Engineer: How does a nanobody grip a site that mixes nonpolar side chains with acidic ones and exposed loop backbone, where polar groups need new partners once water is displaced? The target is an HTH lysR-type domain-containing protein from Pseudomonadota, possibly just one domain of it.

Target sequence: MDKVAALRAFVAVAEAGGFSSAARRLEMAASSVVRSVDSLEESLGTVLFNRTTRQVTLSEAGATYYSRTKKLLEDLADADDLDRAQAT

Starting nanobody: QVQLVESGGGLVQAGGSLRLSCAASGRTFDDLAMGWFRQAPGKERDIVAAISSSGDNTYYADSVKGRFTISRDNAKNTVYLQMNSLKPEDTAVYYCNAGVWVDGRLTPFDSWGQGTQVTVSS

Predicted starting complex, target first:
Amino acid sequence: MDKVAALRAFVAVAEAGGFSSAARRLEMAASSVVRSVDSLEESLGTVLFNRTTRQVTLSEAGATYYSRTKKLLEDLADADDLDRAQAT
Amino acid sequence: QVQLVESGGGLVQAGGSLRLSCAASGRTFDDLAMGWFRQAPGKERDIVAAISSSGDNTYYADSVKGRFTISRDNAKNTVYLQMNSLKPEDTAVYYCNAGVWVDGRLTPFDSWGQGTQVTVSS
Repeated sequence: MDKVAALRAFVAVAEAGGFSSAARRLEMAASSVVRSVDSLEESLGTVLFNRTTRQVTLSEAGATYYSRTKKLLEDLADADDLDRAQAT
Repeated sequence: QVQLVESGGGLVQAGGSLRLSCAASGRTFDDLAMGWFRQAPGKERDIVAAISSSGDNTYYADSVKGRFTISRDNAKNTVYLQMNSLKPEDTAVYYCNAGVWVDGRLTPFDSWGQGTQVTVSS
């Protein structure tokens, strides 16, 4: 599992409120976004979303993981941004 | 966990008004985006309105724009929905919830309260 890609897929679903919307934003097939999030949930041993109808909701674990992983992805982006790292 | 208690529902004639309240506990309310949802019998729960944690940004479903107003009082840990010009189509159980707010969209948490019934008669 590409962990960074799975985290990006997870964060995108939480922010877009749906797998199809996240897939469009990421320019990925919806099935690929679903598989990435499924793999992440399996790896963590917990569900992050409730997907019972058209309404995607965050589980308690999902809400916590979103806060933590959003920050991780922002910090990774900051580390990769050499122009921003040189600004004070 | 956020615990949510909805109130203020009732029976009202078409054209009337109601104000719903949502009391939140269990997490710091000031950090949470909040929304109102409704579910009519045999239908899915749909978003009605949402408000950012600061109160600076709001969202309304097209069916309620201009008639409903969401607001929040962070000192009281309470979210309100002022519903004016009510129609029979607004009849539903109304729920509040917290969630993730990005780009005018609230992705709610999966824990729901009991809701409050709103019935609009012709």

Analyst: All structures and outcomes here are a model's predictions, with nothing measured. Numbering runs sequentially along each chain, without an antibody scheme. The binder's CDR3 lies across target residues A14 to G17, the loop from Q55 to S59, and the helix bearing A63 and Y66. Every substitution is made in the incumbent, the best binder so far, and judged against it.

Engineer: Take V102->K with T107->N. V102 rests against target E15, while T107 hydrogen bonds to the backbone of target A14 and G17 and touches G17 and L58.

Analyst: The pair is predicted to be harmful. No reliable binding pose emerges, so there are no new contacts to read, and neither substitution can be blamed alone.

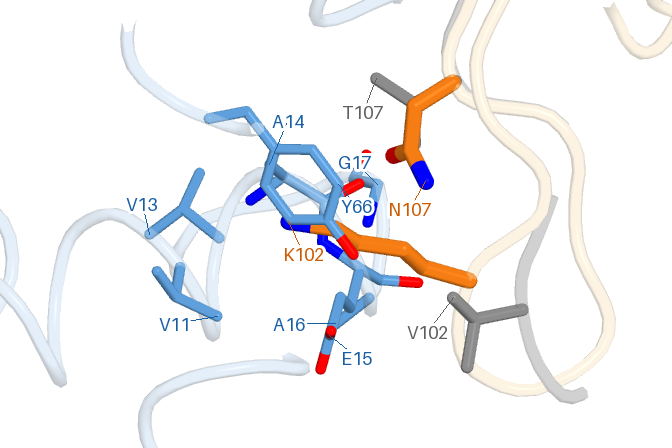
V102->K and T107->N are overlaid on the incumbent's pose, with old side chains gray, new ones orange, and target residues including A14, E15 and G17 blue. In every panel, a dashed line is a polar contact in that particular model; the description keeps to bonds found in a majority of the models.

Engineer: What about D31->Y with P108->A? D31, in CDR1, has no steady partner. P108 touches target Q55 and T57 and shares a backbone hydrogen bond with L58.

Analyst: Together they are expected to hurt, and the placement is uncertain. Losing proline's ring may loosen CDR3, though the tyrosine could also contribute.

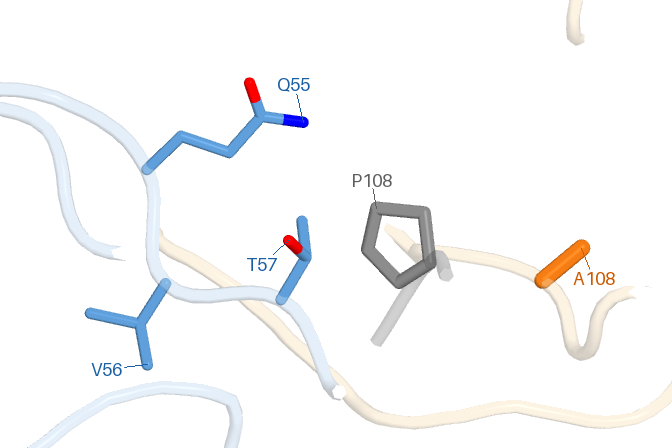
P108->A is shown beside target Q55, V56 and T57.

Engineer: And T107->V alone, replacing the threonine that bonds to target A14 and G17?

Analyst: That is predicted to be harmful, with no dependable pose. Valine keeps threonine's branched shape but has a methyl in place of the hydroxyl, which suggests that hydrogen bonding matters here.

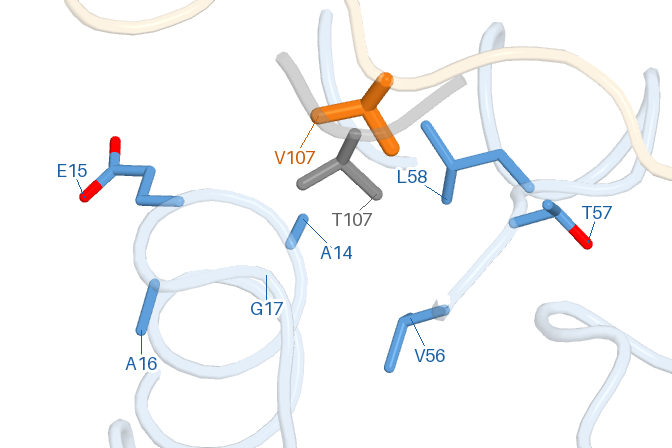
T107->V is shown with target A14, G17 and L58.

Engineer: Suppose V102->Y, beside target E15, comes with P108->N, beside target Q55 and T57.

Analyst: This design is expected to hurt binding, so the start remains the incumbent. Its contacts are unresolved. Aromatic bulk, a more flexible loop, or both could be responsible.

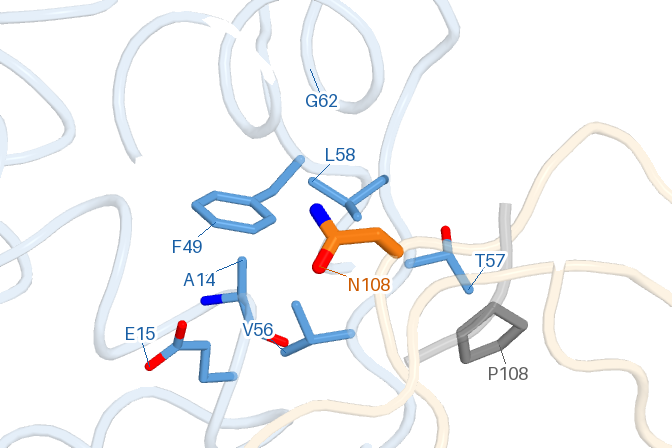
P108->N is overlaid on the incumbent's pose near target V56, T57 and L58.

Engineer: R105 lies against target A16 and hydrogen bonds to its backbone. What does R105->V do?

Analyst: It is predicted to be very helpful, and this design becomes the incumbent. V105 only grazes target E15, A16 and G17, while binder Q1 gains a backbone hydrogen bond to target E60. Those contacts hardly explain so large a gain. Perhaps a compact, branched residue steadies CDR3 better than a long, mobile arginine.

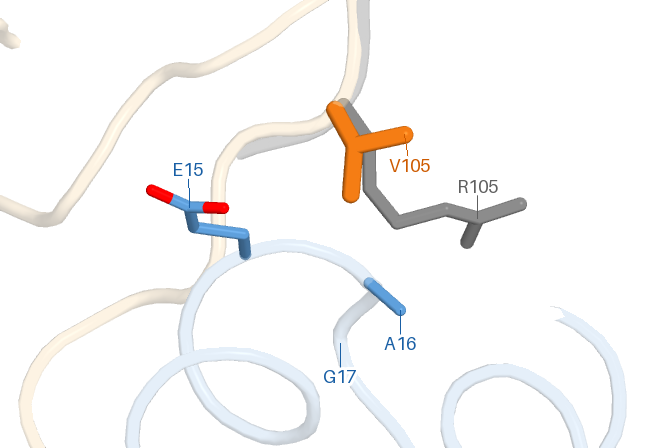
R105->V is shown beside target E15, A16 and G17.

Engineer: With V105 carried forward, consider R27->Q and V100->W. R27, in CDR1, brushes target E60, A63 and T64, and V100 sits against target L58 and Y66.

Analyst: The combination is expected to hurt badly and yields no trustworthy pose. Tryptophan may be too large for valine's space, but its effect is not separated from the glutamine's.

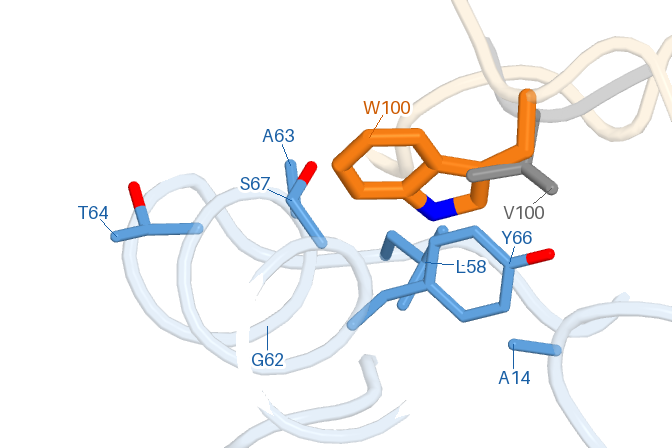
V100->W is overlaid on the incumbent's pose near target L58, A63 and Y66.

Engineer: How does D110->Y fare? The aspartate touches target N50, L58 and S59, and its backbone pairs with that of L58.

Analyst: It is predicted to be very harmful, leaving the complex poorly defined. Tyrosine could in principle keep the backbone bond, so added bulk or lost charge is the likelier cause.

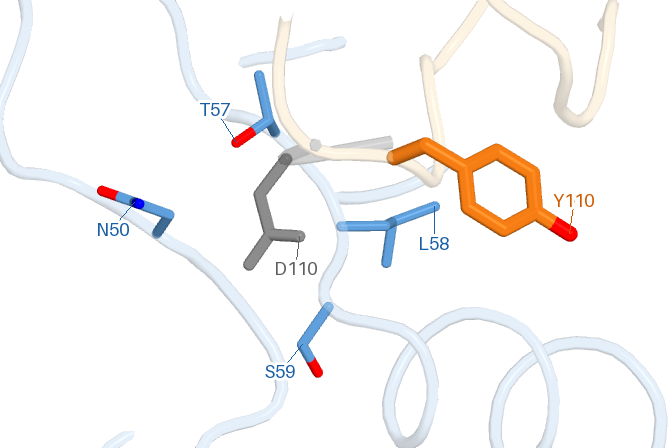
D110->Y is overlaid on the incumbent's pose beside target N50, L58 and S59.

Engineer: What of T107->S? Here threonine contacts target A14, G17 and L58, with hydrogen bonds to the first two.

Analyst: Serine is expected to hurt greatly, and no convincing pose appears. It retains a hydroxyl but lacks the methyl. Taken with the valine result, this suggests the position needs both, one for bonding and one for packing or orientation.

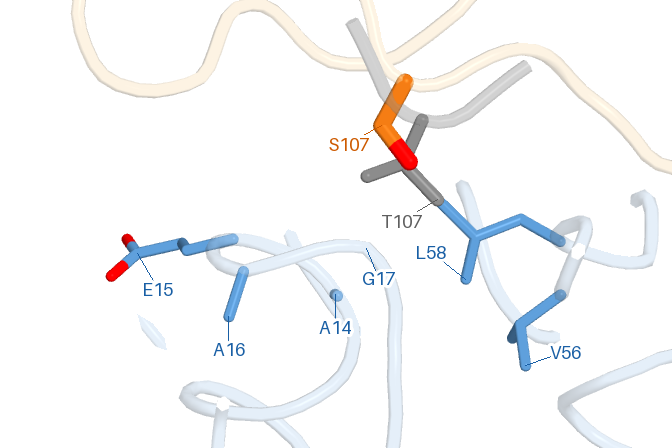
T107->S is overlaid on the incumbent's pose near target A14, G17 and L58.

Engineer: Consider V102->N with V105->W. The first valine meets target E15, and the second skims E15, A16 and G17.

Analyst: These are predicted to be very harmful together, with no clear docking. Both remove beta-branched side chains, which favor extended backbone, so the loop's shape may suffer.

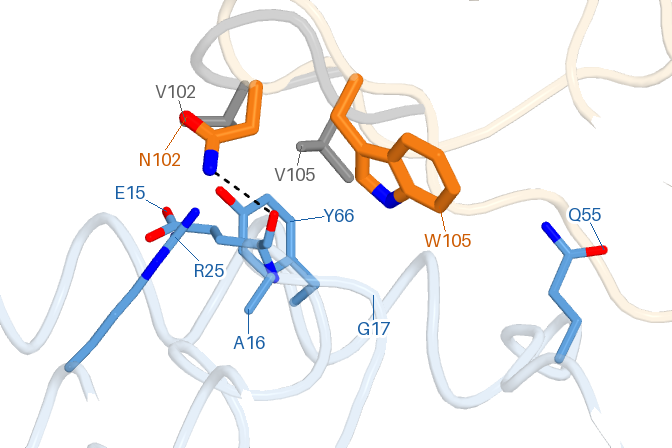
V102->N and V105->W are shown with target E15, A16, G17 and R25.

Engineer: And R27->M with V100->F? That changes the light contact with target E60, A63 and T64, and the packing against L58 and Y66.

Analyst: Binding is expected to be hurt severely, and the new contacts cannot be assigned. Phenylalanine preserves the nonpolar character at 100, so size may be the trouble, although R27 is again lost alongside it.

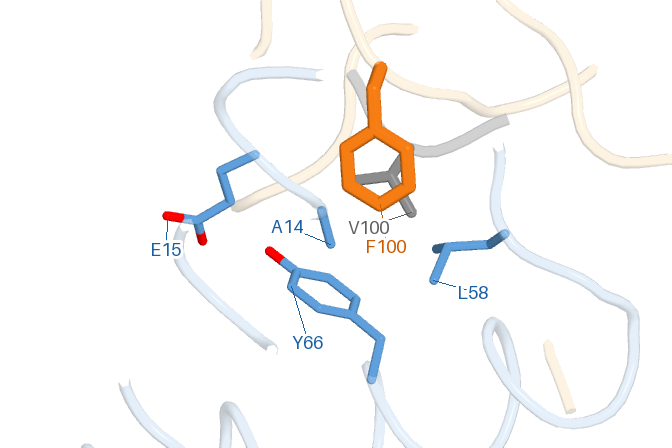
V100->F is shown among target A14, E15, L58 and Y66.

Engineer: What happens with D110->P, where the aspartate pairs backbone to backbone with target L58?

Analyst: Proline is predicted to be very harmful, without a credible pose. It has no amide hydrogen to donate and restricts backbone angles, either of which could break that pairing.

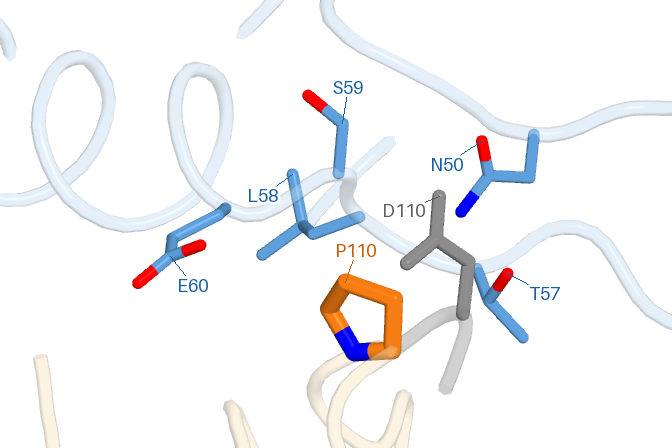
D110->P is shown beside target N50, L58 and S59.

Engineer: Take V100->E with F109->Y. Both original residues touch target L58, with V100 also meeting Y66 and F109 meeting A63.

Analyst: This pair is expected to hurt a great deal, and the binder has no settled placement. Burying a carboxylate against leucine would plausibly be costly, but this design alone cannot divide the blame.

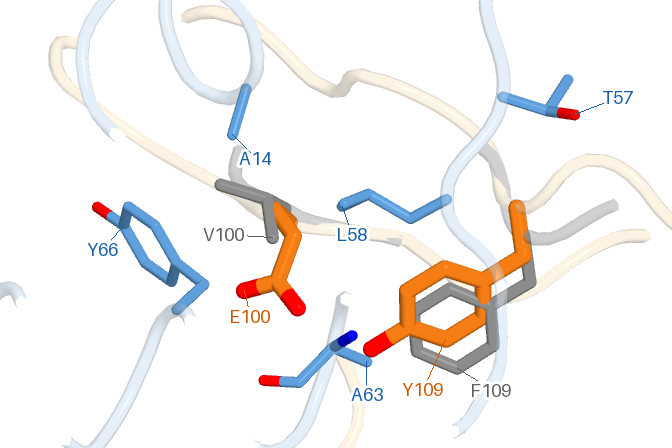
V100->E and F109->Y are overlaid on the incumbent's pose near target L58, A63 and Y66.

Engineer: How about V102->I alone, at the contact with target E15?

Analyst: It is predicted to be harmful. I102 still touches target E15. Elsewhere, binder V2 meets target E60, binder D31 hydrogen bonds to target S67, and binder V100 reaches target A14. The added contacts do not explain the loss, and they show that more contact need not mean a better design.

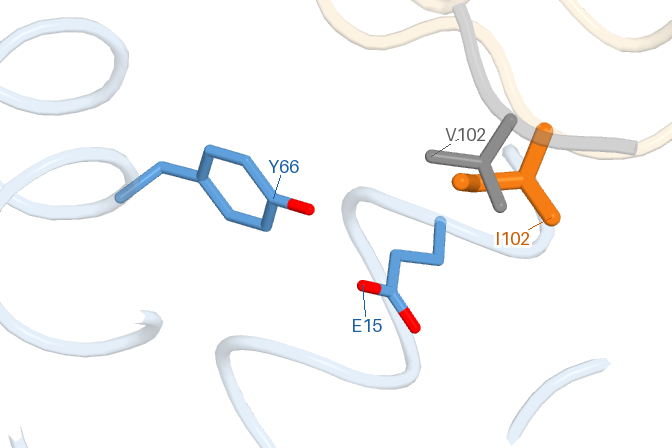
V102->I is shown with target E15 and Y66.

Engineer: What about W101->F with F109->Y? W101 has no steady target contact, and F109 lies against target L58 and A63.

Analyst: They are expected to help greatly, and both join V105 in the new incumbent. F101 still has no steady partner, and Y109 keeps the same two neighbors. Binder Q1 loses its bond to target E60, and binder D110 its contact with target N50. The contacts leave the gain unexplained, and neither substitution earns sole credit. Since Y109 is acceptable here, V100->E looks the likelier culprit in the earlier pair.

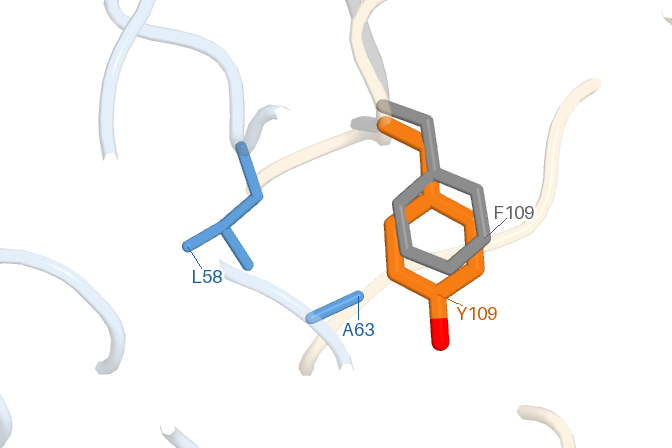
F109->Y is shown against target L58 and A63.

Engineer: From that incumbent, take V105->E and Y109->Q. V105 grazes target E15, A16 and G17, while Y109 covers L58 and A63.

Analyst: The result is predicted to be very harmful, with no reliable arrangement. Glutamine gives up the aromatic surface, and glutamate might be repelled by target E15. Either could account for it.

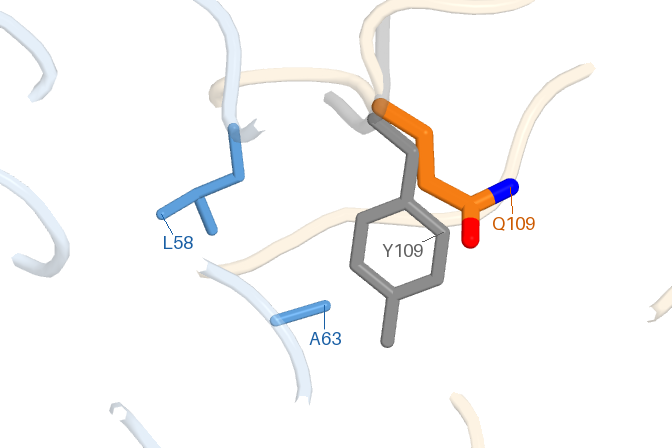
Y109->Q is overlaid on the incumbent's pose beside target L58 and A63.

Engineer: And V100->Y with P108->Y? V100 now touches target E15, L58 and Y66, while P108 rests on Q55 and T57 and bonds to L58.

Analyst: The two tyrosines are expected to hurt badly, and the pose is indeterminate. Large rings in place of compact residues may hold CDR3 too far from the target's backbone.

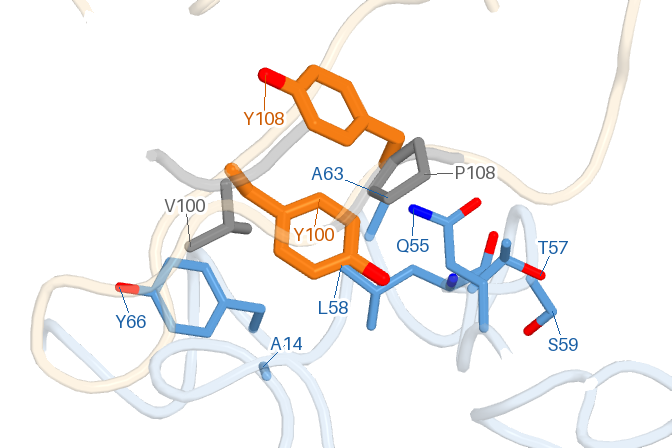
V100->Y and P108->Y are overlaid on the incumbent's pose near target Q55, T57, L58 and Y66.

Engineer: What does V105->I do to the glancing contact with target E15, A16 and G17?

Analyst: It is predicted to be harmless, faring about the same, so the incumbent keeps valine. I105 settles against target A16, and binder D110 regains target N50. Both side chains are nonpolar and beta-branched, which may be what counts.

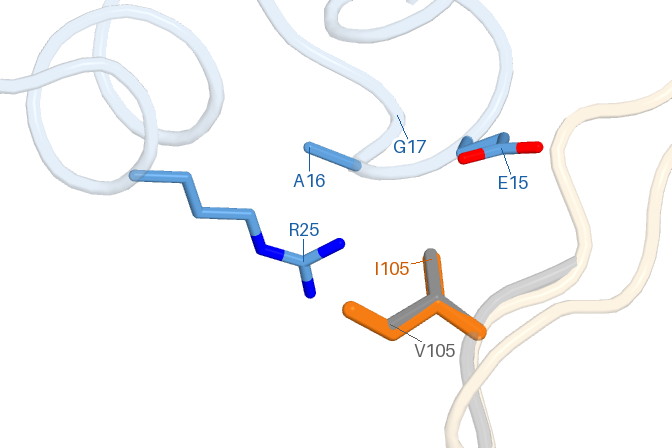
V105->I is shown with target E15, A16, G17 and R25.

Engineer: Consider P108->L alone, replacing the ring that lies against target Q55 and T57.

Analyst: Leucine is expected to hurt severely. Its backbone still bonds to target L58, but the packing against Q55 and T57 disappears. Binder V100 and Y109 both lose target L58, and T107 loses its bond to target G17. New contacts from binder V2, V100 and Y109 to target E60, A14 and S59, respectively, do not compensate. Proline seems to position its neighbors as well as making its own contacts.

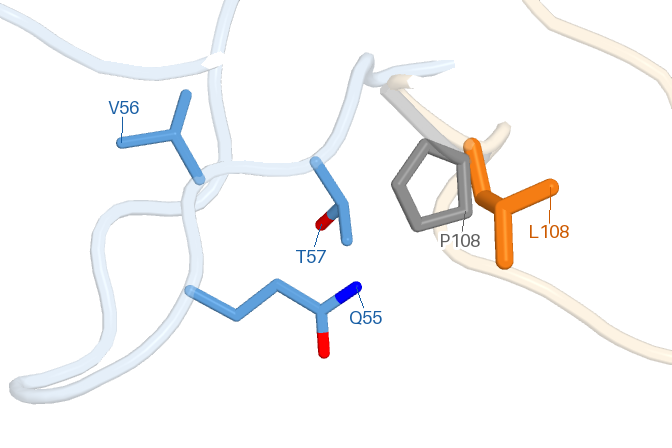
P108->L is shown beside target Q55, V56 and T57.

Engineer: And V105->G, removing the side chain that skims target E15, A16 and G17?

Analyst: Glycine is predicted to be very harmful, and no firm pose remains. With so little direct contact to lose, extra backbone freedom is a plausible cause, consistent with the preference for valine or isoleucine.

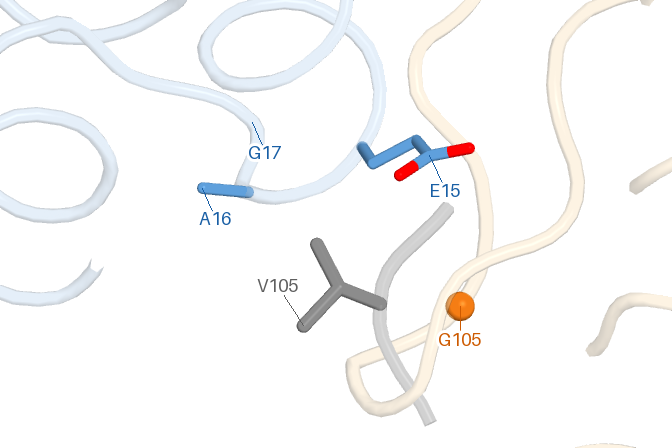
V105->G is shown beside target E15, A16 and G17.

Engineer: Which design comes out best overall?

Analyst: The one carrying R105->V, W101->F and F109->Y. Together they are expected to help greatly relative to the start, and the interface is predicted with confidence.

Final sequence: QVQLVESGGGLVQAGGSLRLSCAASGRTFDDLAMGWFRQAPGKERDIVAAISSSGDNTYYADSVKGRFTISRDNAKNTVYLQMNSLKPEDTAVYYCNAGVFVDGVLTPYDSWGQGTQVTVSS

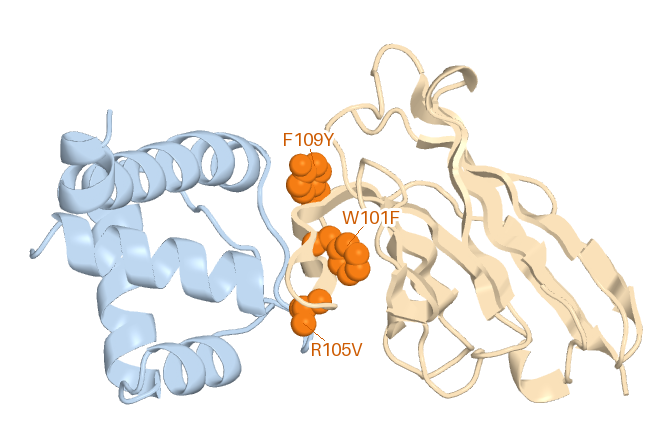
The whole final complex is shown with the target pale blue, the binder pale orange, and the substituted side chains F101, V105 and Y109 as orange spheres.

Engineer: What does this target want from a binder?

Analyst: The predictions favor a CDR3 fitted around target L58. Binder P108 and D110 hydrogen bond to its backbone, while V100, T107 and Y109 pack around it. Position 107 favors threonine, which also bonds to the backbone of target A14 and G17. Position 108 favors proline, and 110 favors aspartate over tyrosine or proline. A small nonpolar residue at 100 and an aromatic ring at 109 appear preferred, though that evidence comes from paired substitutions, as does the support for F101.

At the edge, the predictions favor valine at 102 against target E15, and valine or isoleucine at 105, where loop shape may matter more than contact. They argue against bulk or charge at 100, larger residues at 102, glycine at 105, removing the proline at 108, and even close substitutes for threonine at 107.